# Designing an antibody Fv against a DUF2299 protein

The target is a DUF2299 domain-containing protein from Thermoprotei: MSKQPSREDIRRFLLDKISSLKKEIELYEFLLKILEQGLPGEESQAKQKDILEVRVDNKTIGLITKHTGGLNLKLTVDMPEKLFEPDSLSRRLKMLGDTIKLSVSSDEKGFIREVNVTGIASSIILDGALEILRQYVIDRYLLITSPKK

The starting Fv, numbered sequentially along each chain, is: VH: DVQLQESGPSLVKPSQTLSLTCSVTGDSITSNGLSWIRKFPGNRLEYMGYVLKSGFTQYNPSLKSRISITRDTSKNQYYLDLNSVTTEDTATYYCANHGGAYWGQGTLVTVSA VL: DIVLTQSPATLSVTPGNSVSLSCRASQSVELQLHWYQQKSHESPRLLIKYASRRESGIPSRFSGSGSGTDFTLSINSVETEDFGMYFCQQTMEIPYTFGGGTKLEIK

Computed backbone of the complex, before any changes:
């Protein structure tokens, strides 16, 4: 029996490709919003300072947005939730304050899409939480993507 | 091409406060804040703590009762205060950007009666 | 505190030969292990971050490997400018800690 791709195999490949392109479109739309905010006026520049790009080498792996009392992380790479270990991150963040809460949303494949941090008591603590989150994302990405030899 | 430089007294008496300044040339190297590290005689390094530009700090717990790390963003300067020093605080003190890519030259501080 | 144990304490090598320096952590630091060089009368210089990522401007003869508790810094074809102290540092948890160092000296 020949191992030729079925209609179902082709369909699944195309759906996966479409899903990947949608993620890429979301990234470019977000970058375009940043560019537009930086071009039109002074208020736009203030909003740009609340957004941090998380990078490894030449690749953006996530975007962190600051807001009052919280942080939002949008991952731009596939990161399995169980290998991200959200409970470990939550424990690290709670060292900054007991009111800090972490929530994670994942897609149906088990990849993390968003991480929300709330309950941050002050702007000074917020910047500490931002550094912890940024570093944690980098550490998890490097651990998950490091080759096994 | 000096970008970080420590300054302050080279001799401090026991029980006094050790106060050092780190002067930074160029804002980009300390965008993630600044750290203080010291090297004891015998080549032992100790991480003392860091401060972010926002004022957020993390200290080595062994120093937490005696240490203060602060900054003045208008002067692009960072400060270390270490209270109640003893001869065991004799060390070369370094400032470094938080990521550790840029270090000052270090300043030797001797604690002696 | 996480203790980093470096070995050997002193390593004598003839320029042109290769060496490996060991750093062992008392508990897992995952990939949060960094390598510094310090020559006499100089400040520390970051060589390798996250176990294996060479800092910008560091020669390719320096490489790092390992994860968890066992880490290695390798120097291929040691040059005369490489002699000095080498320290590992962990940033997994506060307080960040350094190893005791390995002295690389001319044989």
């Amino acid at each position: 029996m020949s191992k030729q791709p079925s209609r179902e195999d082709i369909r699944r490949f195309l759906l996966d490709k479409i899903s990947s392109l949608k993620k890429e479109i979301e990234l470019y739309e977000f970058l375009l919003k940043i560019l537009e905010q930086g071009l039109p006026g002074e208020e736009s520049q203030a909003k740009q300072k609340d957004i941090l790009e998380v990078r490894v080498d030449n690749k953006t792996i996530g975007l962190i947005t600051k807001h009052t009392g919280g942080l939002n992380l949008k991952l731009t790479v596939d990161m399995p939730e169980k290998l991200f270990e959200p409970d470990s991150l939550s424990r690290r963040l709670k060292m900054l304050g007991d009111t800090i809460k972490l929530s994670v949303s994942s897609d149906e494949k088990g990849f993390i899409r968003e991480v929300n941090v709330t309950g941050i008591a002050s702007s000074i603590i917020l910047d500490g939480a931002l550094e912890i989150l940024r570093q944690y994302v980098i550490d998890r990405y490097l651990l998950i993507t490091s080759p096994k030899k | 091409d000096v970008q970080l430089q420590e300054s302050g007294p080279s001799l401090v008496k026991p029980s006094q406060t050790l106060s050092l300044t780190c002067s930074v040339t160029g804002d980009s190297i300390t965008s993630n804040g600044l750290s203080w590290i010291r090297k004891f005689p015998g080549n032992r390094l100790e991480y003392m703590g860091y401060v972010l530009k926002s004022g957020f700090t993390q200290y080595n717990p062994s120093l937490k009762s005696r240490i203060s790390i602060t900054r003045d963003t208008s002067k692009n300067q960072y400060y270390l205060d270490l209270n109640s020093v003893t001869t065991e605080d004799t060390a070369t003190y370094y400032c470094a950007n938080h990521g550790g890519a840029y270090w000052g030259q270090g300043t030797l501080v001797t604690v002696s009666a | 505190d996480i203790v980093l144990t470096q070995s050997p304490a002193t390593l004598s090598v003839t320029p042109g030969n290769s060496v490996s320096l060991s750093c062992r952590a008392s508990q897992s630091v995952e990939l949060q292990l960094h390598w510094y060089q310090q020559k006499s009368h100089e400040s520390p210089r970051l060589l390798i971050k996250y176990a294996s990522r060479r800092e910008s401007g560091i020669p390719s003869r320096f490489s790092g490997s390992g994860s968890g508790t066992d880490f290695t810094l390798s120097i291929n074809s040691v040059e005369t400018e490489d002699f000095g102290m080498y320290f590992c540092q962990q940033t997994m948890e506060i307080p960040y800690t350094f190893g005791g160092g390995t002295k690389l000296e001319i044989k």

Every structure and outcome here is a computer prediction, and none is a laboratory measurement.

## The CDR-H2 patch and the light-chain contacts

If the starting design is given heavy-chain G55E and F56K with light-chain E30D, it is expected to bind the target much worse. Originally, heavy-chain F56 rests against target L96, I124, I125 and G128, G55 grazes target I124, and light-chain E30 forms a salt bridge with target R140. The variant has no reliable pose, perhaps because two charges now face a hydrophobic patch. The starting design remains the running best.

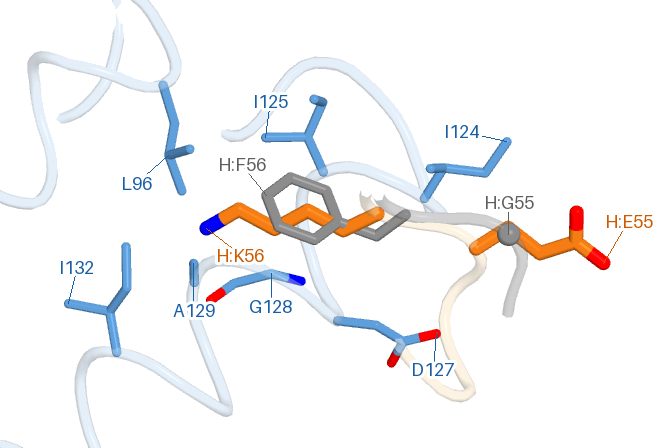
Heavy-chain G55E and F56K are overlaid on the earlier pose near target L96, I124 and I125, with old side chains gray, new ones orange and target residues blue. These views use one predicted model apiece and draw its polar contacts as dashes; the text follows the consensus of the predictions, so the two can differ.

In our computational screen, heavy-chain F56I with light-chain L31D and Y50G is predicted to weaken binding sharply. Light-chain L31 normally lies against target L142 and L143, while Y50 hydrogen-bonds to target Q135 and covers I138 and L142. The swaps remove two rings and put an acid beside leucines, and any of these could explain why no dependable pose emerges.

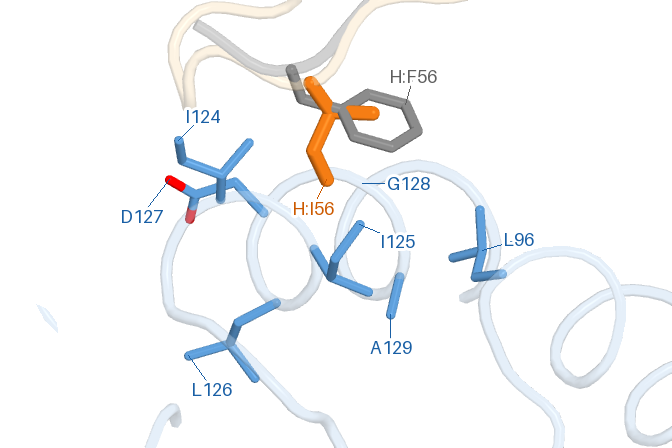
Heavy-chain F56I is overlaid on the earlier pose beside target L96, I124, I125 and G128.

The heavy-chain F56M variant's modelled engagement with the target fades drastically. This swap alone leaves the pose uncertain. Methionine is hydrophobic but flexible, which suggests that the patch needs the broad, rigid face of phenylalanine as well as its nonpolar character.

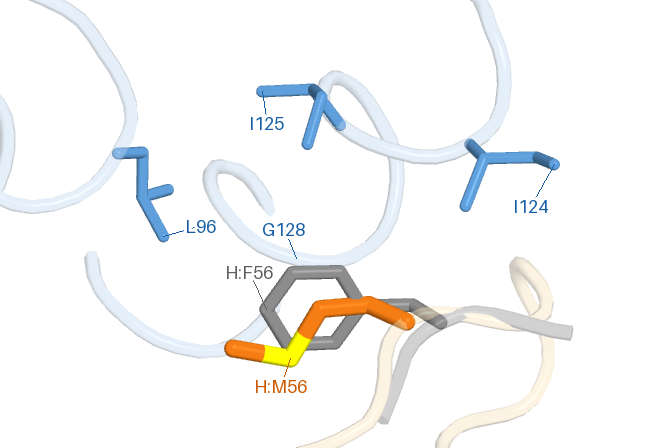
Heavy-chain F56M is overlaid on the earlier pose near target L96, I124, I125 and G128.

Here is the prediction for heavy-chain F56T: binding is far down. Again a single swap leaves no credible pose. Threonine is short and partly polar, so it probably cannot span the surface that the ring covers.

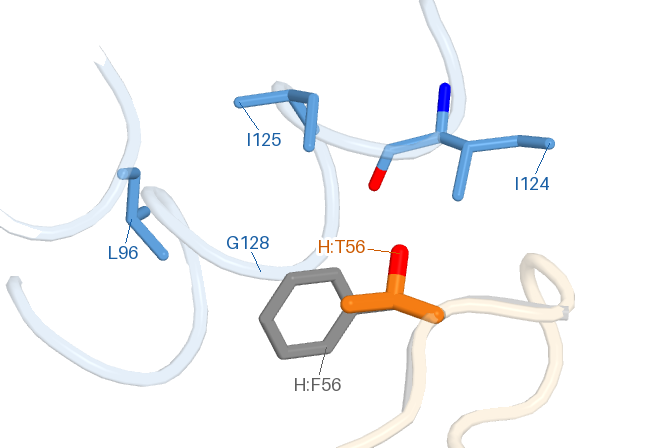
Heavy-chain F56T is set into the earlier pose among target L96, I124, I125 and G128.

Given heavy-chain F56Y with light-chain E30V and L31T, the binder is expected to bind much worse. Tyrosine keeps the ring but brings a hydroxyl to a nonpolar site, valine cannot pair with target R140, and threonine offers less to target L142 and L143. With three swaps and no settled pose, the loss cannot be assigned to tyrosine.

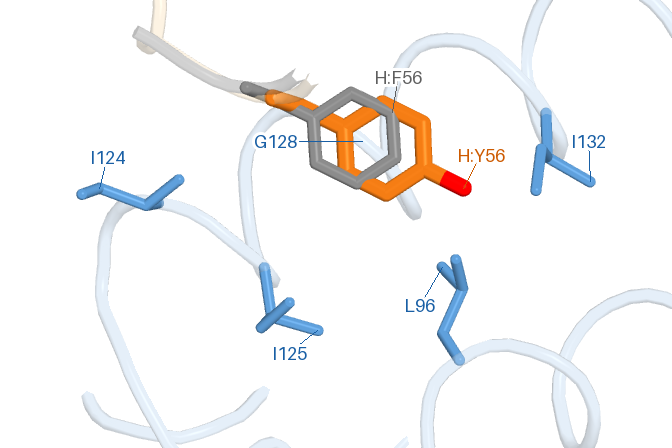
Heavy-chain F56Y is overlaid on the earlier pose near target L96, I124, I125 and I132.

Heavy-chain F56V with light-chain E30Y is predicted to weaken binding greatly. The Fv cannot be placed with confidence, plausibly because it gives up both the ring's reach and the acid facing target R140.

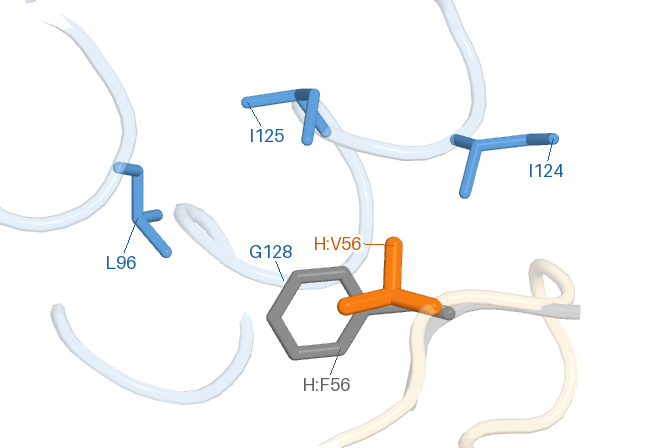
Heavy-chain F56V is set into the earlier pose beside target L96, I124, I125 and G128.

With heavy-chain G55D and light-chain Y50M and R53F, predicted engagement falls steeply. In the running best, light-chain R53 forms a salt bridge with target D57 and leans on L142. The swaps remove its charge and the hydroxyl of light-chain Y50, and add an acid near target I124. No reliable pose results, so keeping heavy-chain F56 is evidently not enough.

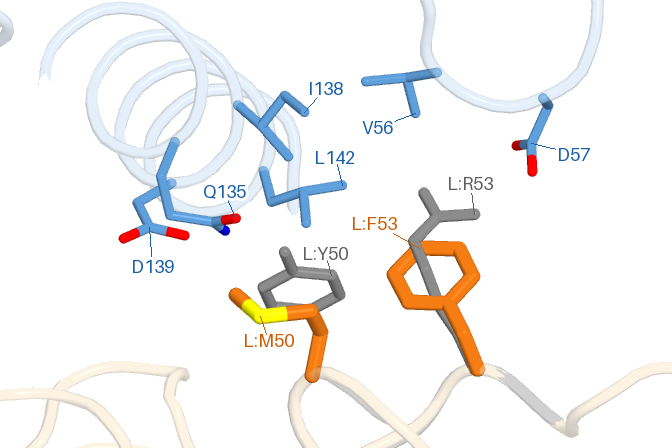
Light-chain Y50M and R53F are overlaid on the earlier pose near target D57, Q135, I138 and L142.

The computed call for heavy-chain F56H with light-chain Y50H is that binding is far down. Histidine keeps a ring at both sites, but a smaller, more polar one that may suit neither hydrophobic surface. The pose is unresolved, and the starting design is still the running best.

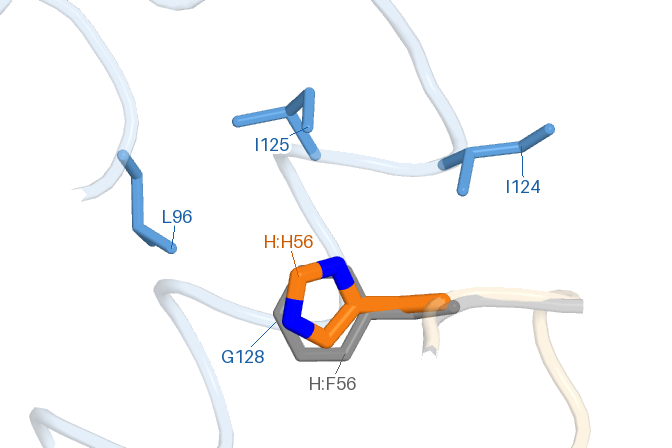
Heavy-chain F56H is overlaid on the earlier pose near target L96, I124, I125 and G128.

## The light-chain rim and CDR-H3

If the binder is given light-chain S52H and M92F, it is predicted to bind better. Light-chain S52 has no consistent contact, whereas histidine just reaches target S146. Light-chain M92 only brushes target R92, while F92 makes a backbone hydrogen bond with it. Because that bond involves backbone, the ring may help indirectly by positioning the loop. Neither swap is tested alone, and both enter the running best.

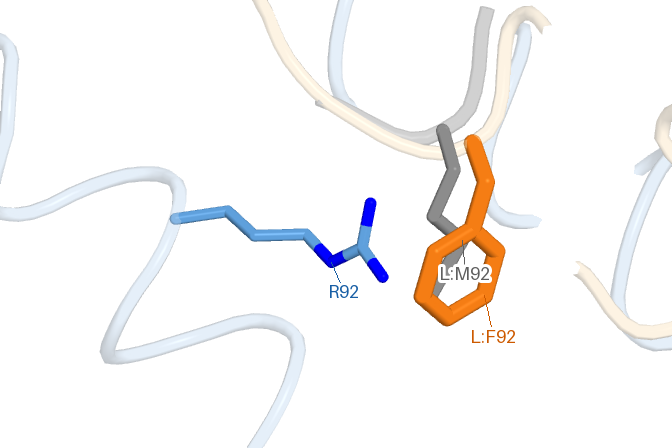
Light-chain M92F is shown beside target R92.

In the screen, heavy-chain H98K is predicted to strengthen binding greatly. Histidine makes only glancing contact with target E131, but lysine lies along it and forms a salt bridge. A longer, dependably positive side chain apparently suits this acid well enough to outweigh the like charge of nearby target R134 and the loss of the hydrogen bond from heavy-chain S54 to target D127. This variant becomes the running best.

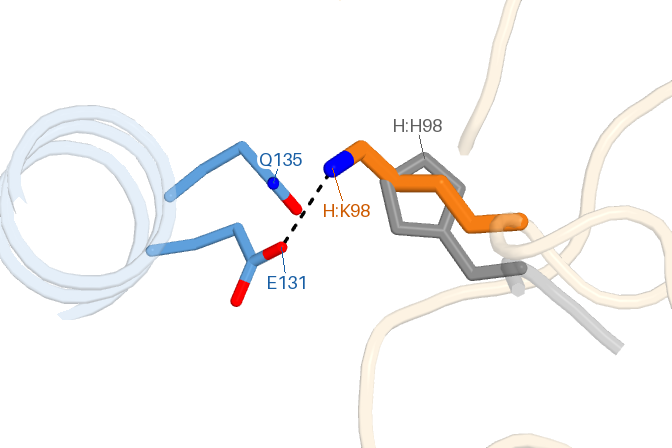
Heavy-chain H98K is shown with target E131 and Q135.

With heavy-chain T57A and light-chain L31I and Y96W, modelled engagement intensifies. In the running best, light-chain L31 now packs against only target L143, whereas I31 reaches both L142 and L143. Light-chain H52 also gains contact with target P147. The other two swapped positions have no lasting target contact before or after. Isoleucine's branched shape is thus the most visible explanation, though it is not isolated, and all three swaps are carried forward.

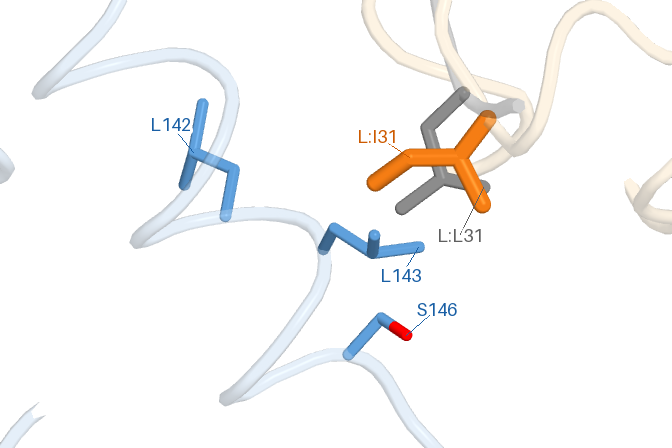
Light-chain L31I is shown with target L142, L143 and S146.

Here is the prediction for heavy-chain N32Y with K98M: binding is down. Heavy-chain N32 hydrogen-bonds to target E131 and rests against R134, while tyrosine holds no stable contact. Methionine has roughly lysine's reach without its charge, and merely skims target E131. That acid loses two polar partners, which probably explains the decline, and the running best stands.

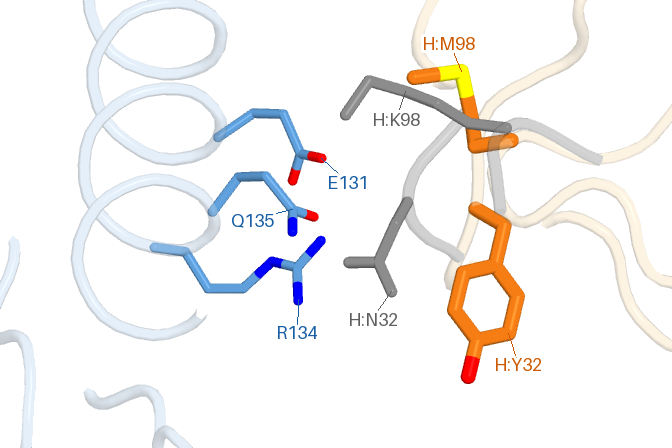
Heavy-chain N32Y and K98M are shown with target E131, R134 and Q135.

## The target's C-terminal region and neighboring contacts

If the binder is given light-chain H52F, it is expected to bind about as well as before. Both rings sit against target S146 and P147, suggesting that this contact depends more on a flat surface than on histidine's nitrogens. The running best keeps histidine.

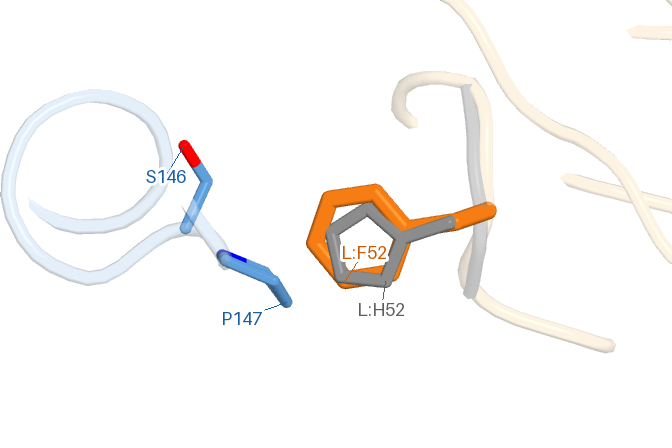
Light-chain H52F is shown against target S146 and P147.

Light-chain I31L with F92I is predicted to weaken binding sharply. Leucine keeps target L143 but loses L142, and isoleucine only grazes target R92, without the backbone hydrogen bond. Light-chain H52 also slips off target P147. Contacts gained earlier are undone together, so neither swap can take sole blame.

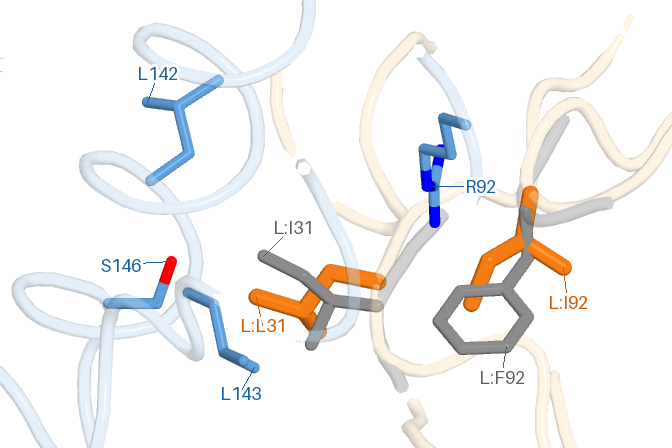
Light-chain I31L and F92I are shown with target R92, L142, L143 and S146.

With heavy-chain G55F and light-chain I31R, predicted engagement fades substantially. Arginine hydrogen-bonds to the backbone of target L143 and packs against L143 and S146, but gives up L142. Phenylalanine finds no regular contact where glycine brushed target I124, and heavy-chain N32 stops packing against target R134. The new hydrogen bond apparently cannot repay the lost packing, although replacing glycine may also strain CDR-H2.

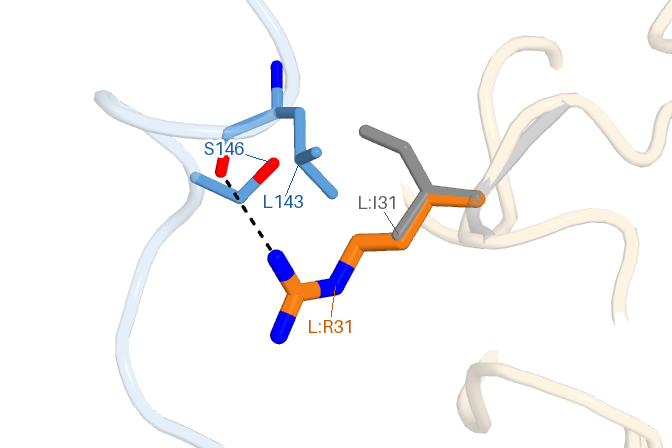
Light-chain I31R is shown near target L143 and S146, with the old binder overlaid on the new pose.

The computed call for heavy-chain L52I with light-chain Y50F and F92P is that binding is far down. Heavy-chain I52 adds target D127 to leucine's contact with E131. Light-chain F50 still covers target D139 and L142 but lacks the hydroxyl through which tyrosine bonds to Q135 and D139, and proline loses the backbone bond with target R92. Light-chain Q32 also loses its hydrogen bond to target D139, and light-chain I31 leaves target L142. The combined loss of polar contacts is a plausible cause.

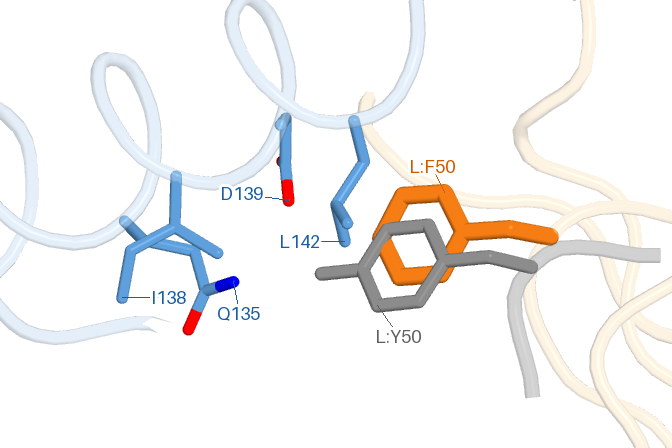
Light-chain Y50F is shown with target Q135, I138, D139 and L142.

If the binder is given heavy-chain Q58M and light-chain I31L, it is expected to bind much worse. No trustworthy pose is found. Light-chain I31 sits against target L142 and L143, but earlier designs hold a pose with leucine there, and heavy-chain Q58 has no persistent target contact. The contacts therefore do not explain so large a loss.

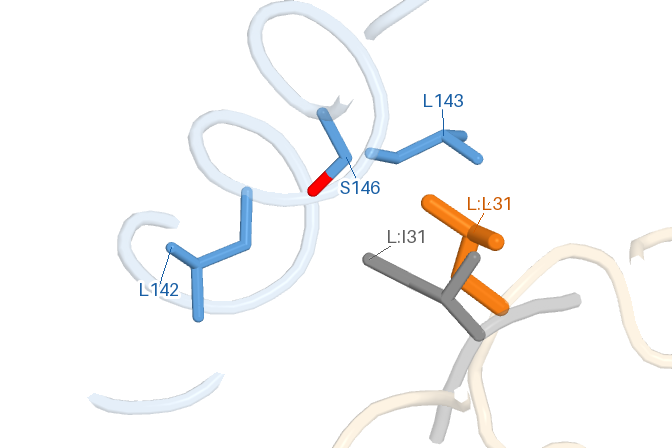
Light-chain I31L is shown near target L142, L143 and S146.

## The whole interface

The best design overall carries heavy-chain T57A and H98K with light-chain L31I, S52H, M92F and Y96W. It has a confidently modelled interface and is predicted to bind far better than the start.

Its sequence is: VH: DVQLQESGPSLVKPSQTLSLTCSVTGDSITSNGLSWIRKFPGNRLEYMGYVLKSGFAQYNPSLKSRISITRDTSKNQYYLDLNSVTTEDTATYYCANKGGAYWGQGTLVTVSA VL: DIVLTQSPATLSVTPGNSVSLSCRASQSVEIQLHWYQQKSHESPRLLIKYAHRRESGIPSRFSGSGSGTDFTLSINSVETEDFGMYFCQQTFEIPWTFGGGTKLEIK

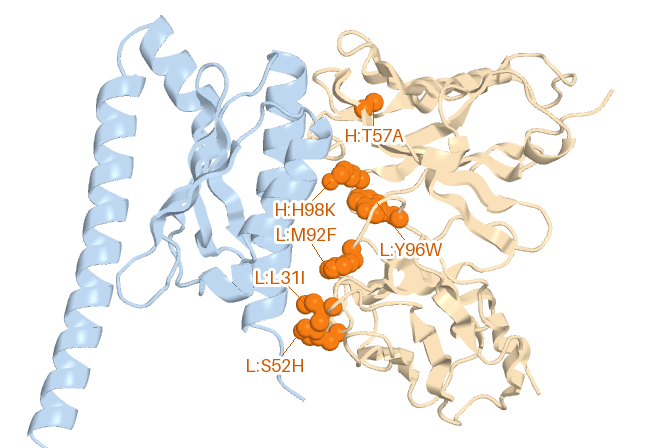
The final complex is shown with the target pale blue, the binder pale orange and side chains that differ from the start as orange spheres.

The predictions favor two hydrophobic anchors: phenylalanine at heavy-chain 56 against target L96, I124, I125 and G128, and isoleucine at light-chain 31 against target L142 and L143. Between them, target E131 is best served by lysine at heavy-chain 98, the one swap shown to improve predicted binding by itself, alongside heavy-chain N32.

The favored design also retains light-chain Y50 for hydrogen bonds to target Q135 and D139, light-chain Q32 for D139, and light-chain E30 and R53 for salt bridges with target R140 and D57. At the rim, either histidine or phenylalanine at light-chain 52 covers target S146 and P147, and phenylalanine at light-chain 92 accompanies the backbone bond with target R92.

The predictions argue most directly against replacing heavy-chain F56, where methionine and threonine each disrupt the pose alone. With less certainty, because those swaps come in groups, they also discourage charged or bulky residues at heavy-chain 55, a charge at light-chain 31, and removing the polar partners of the target's charged residues.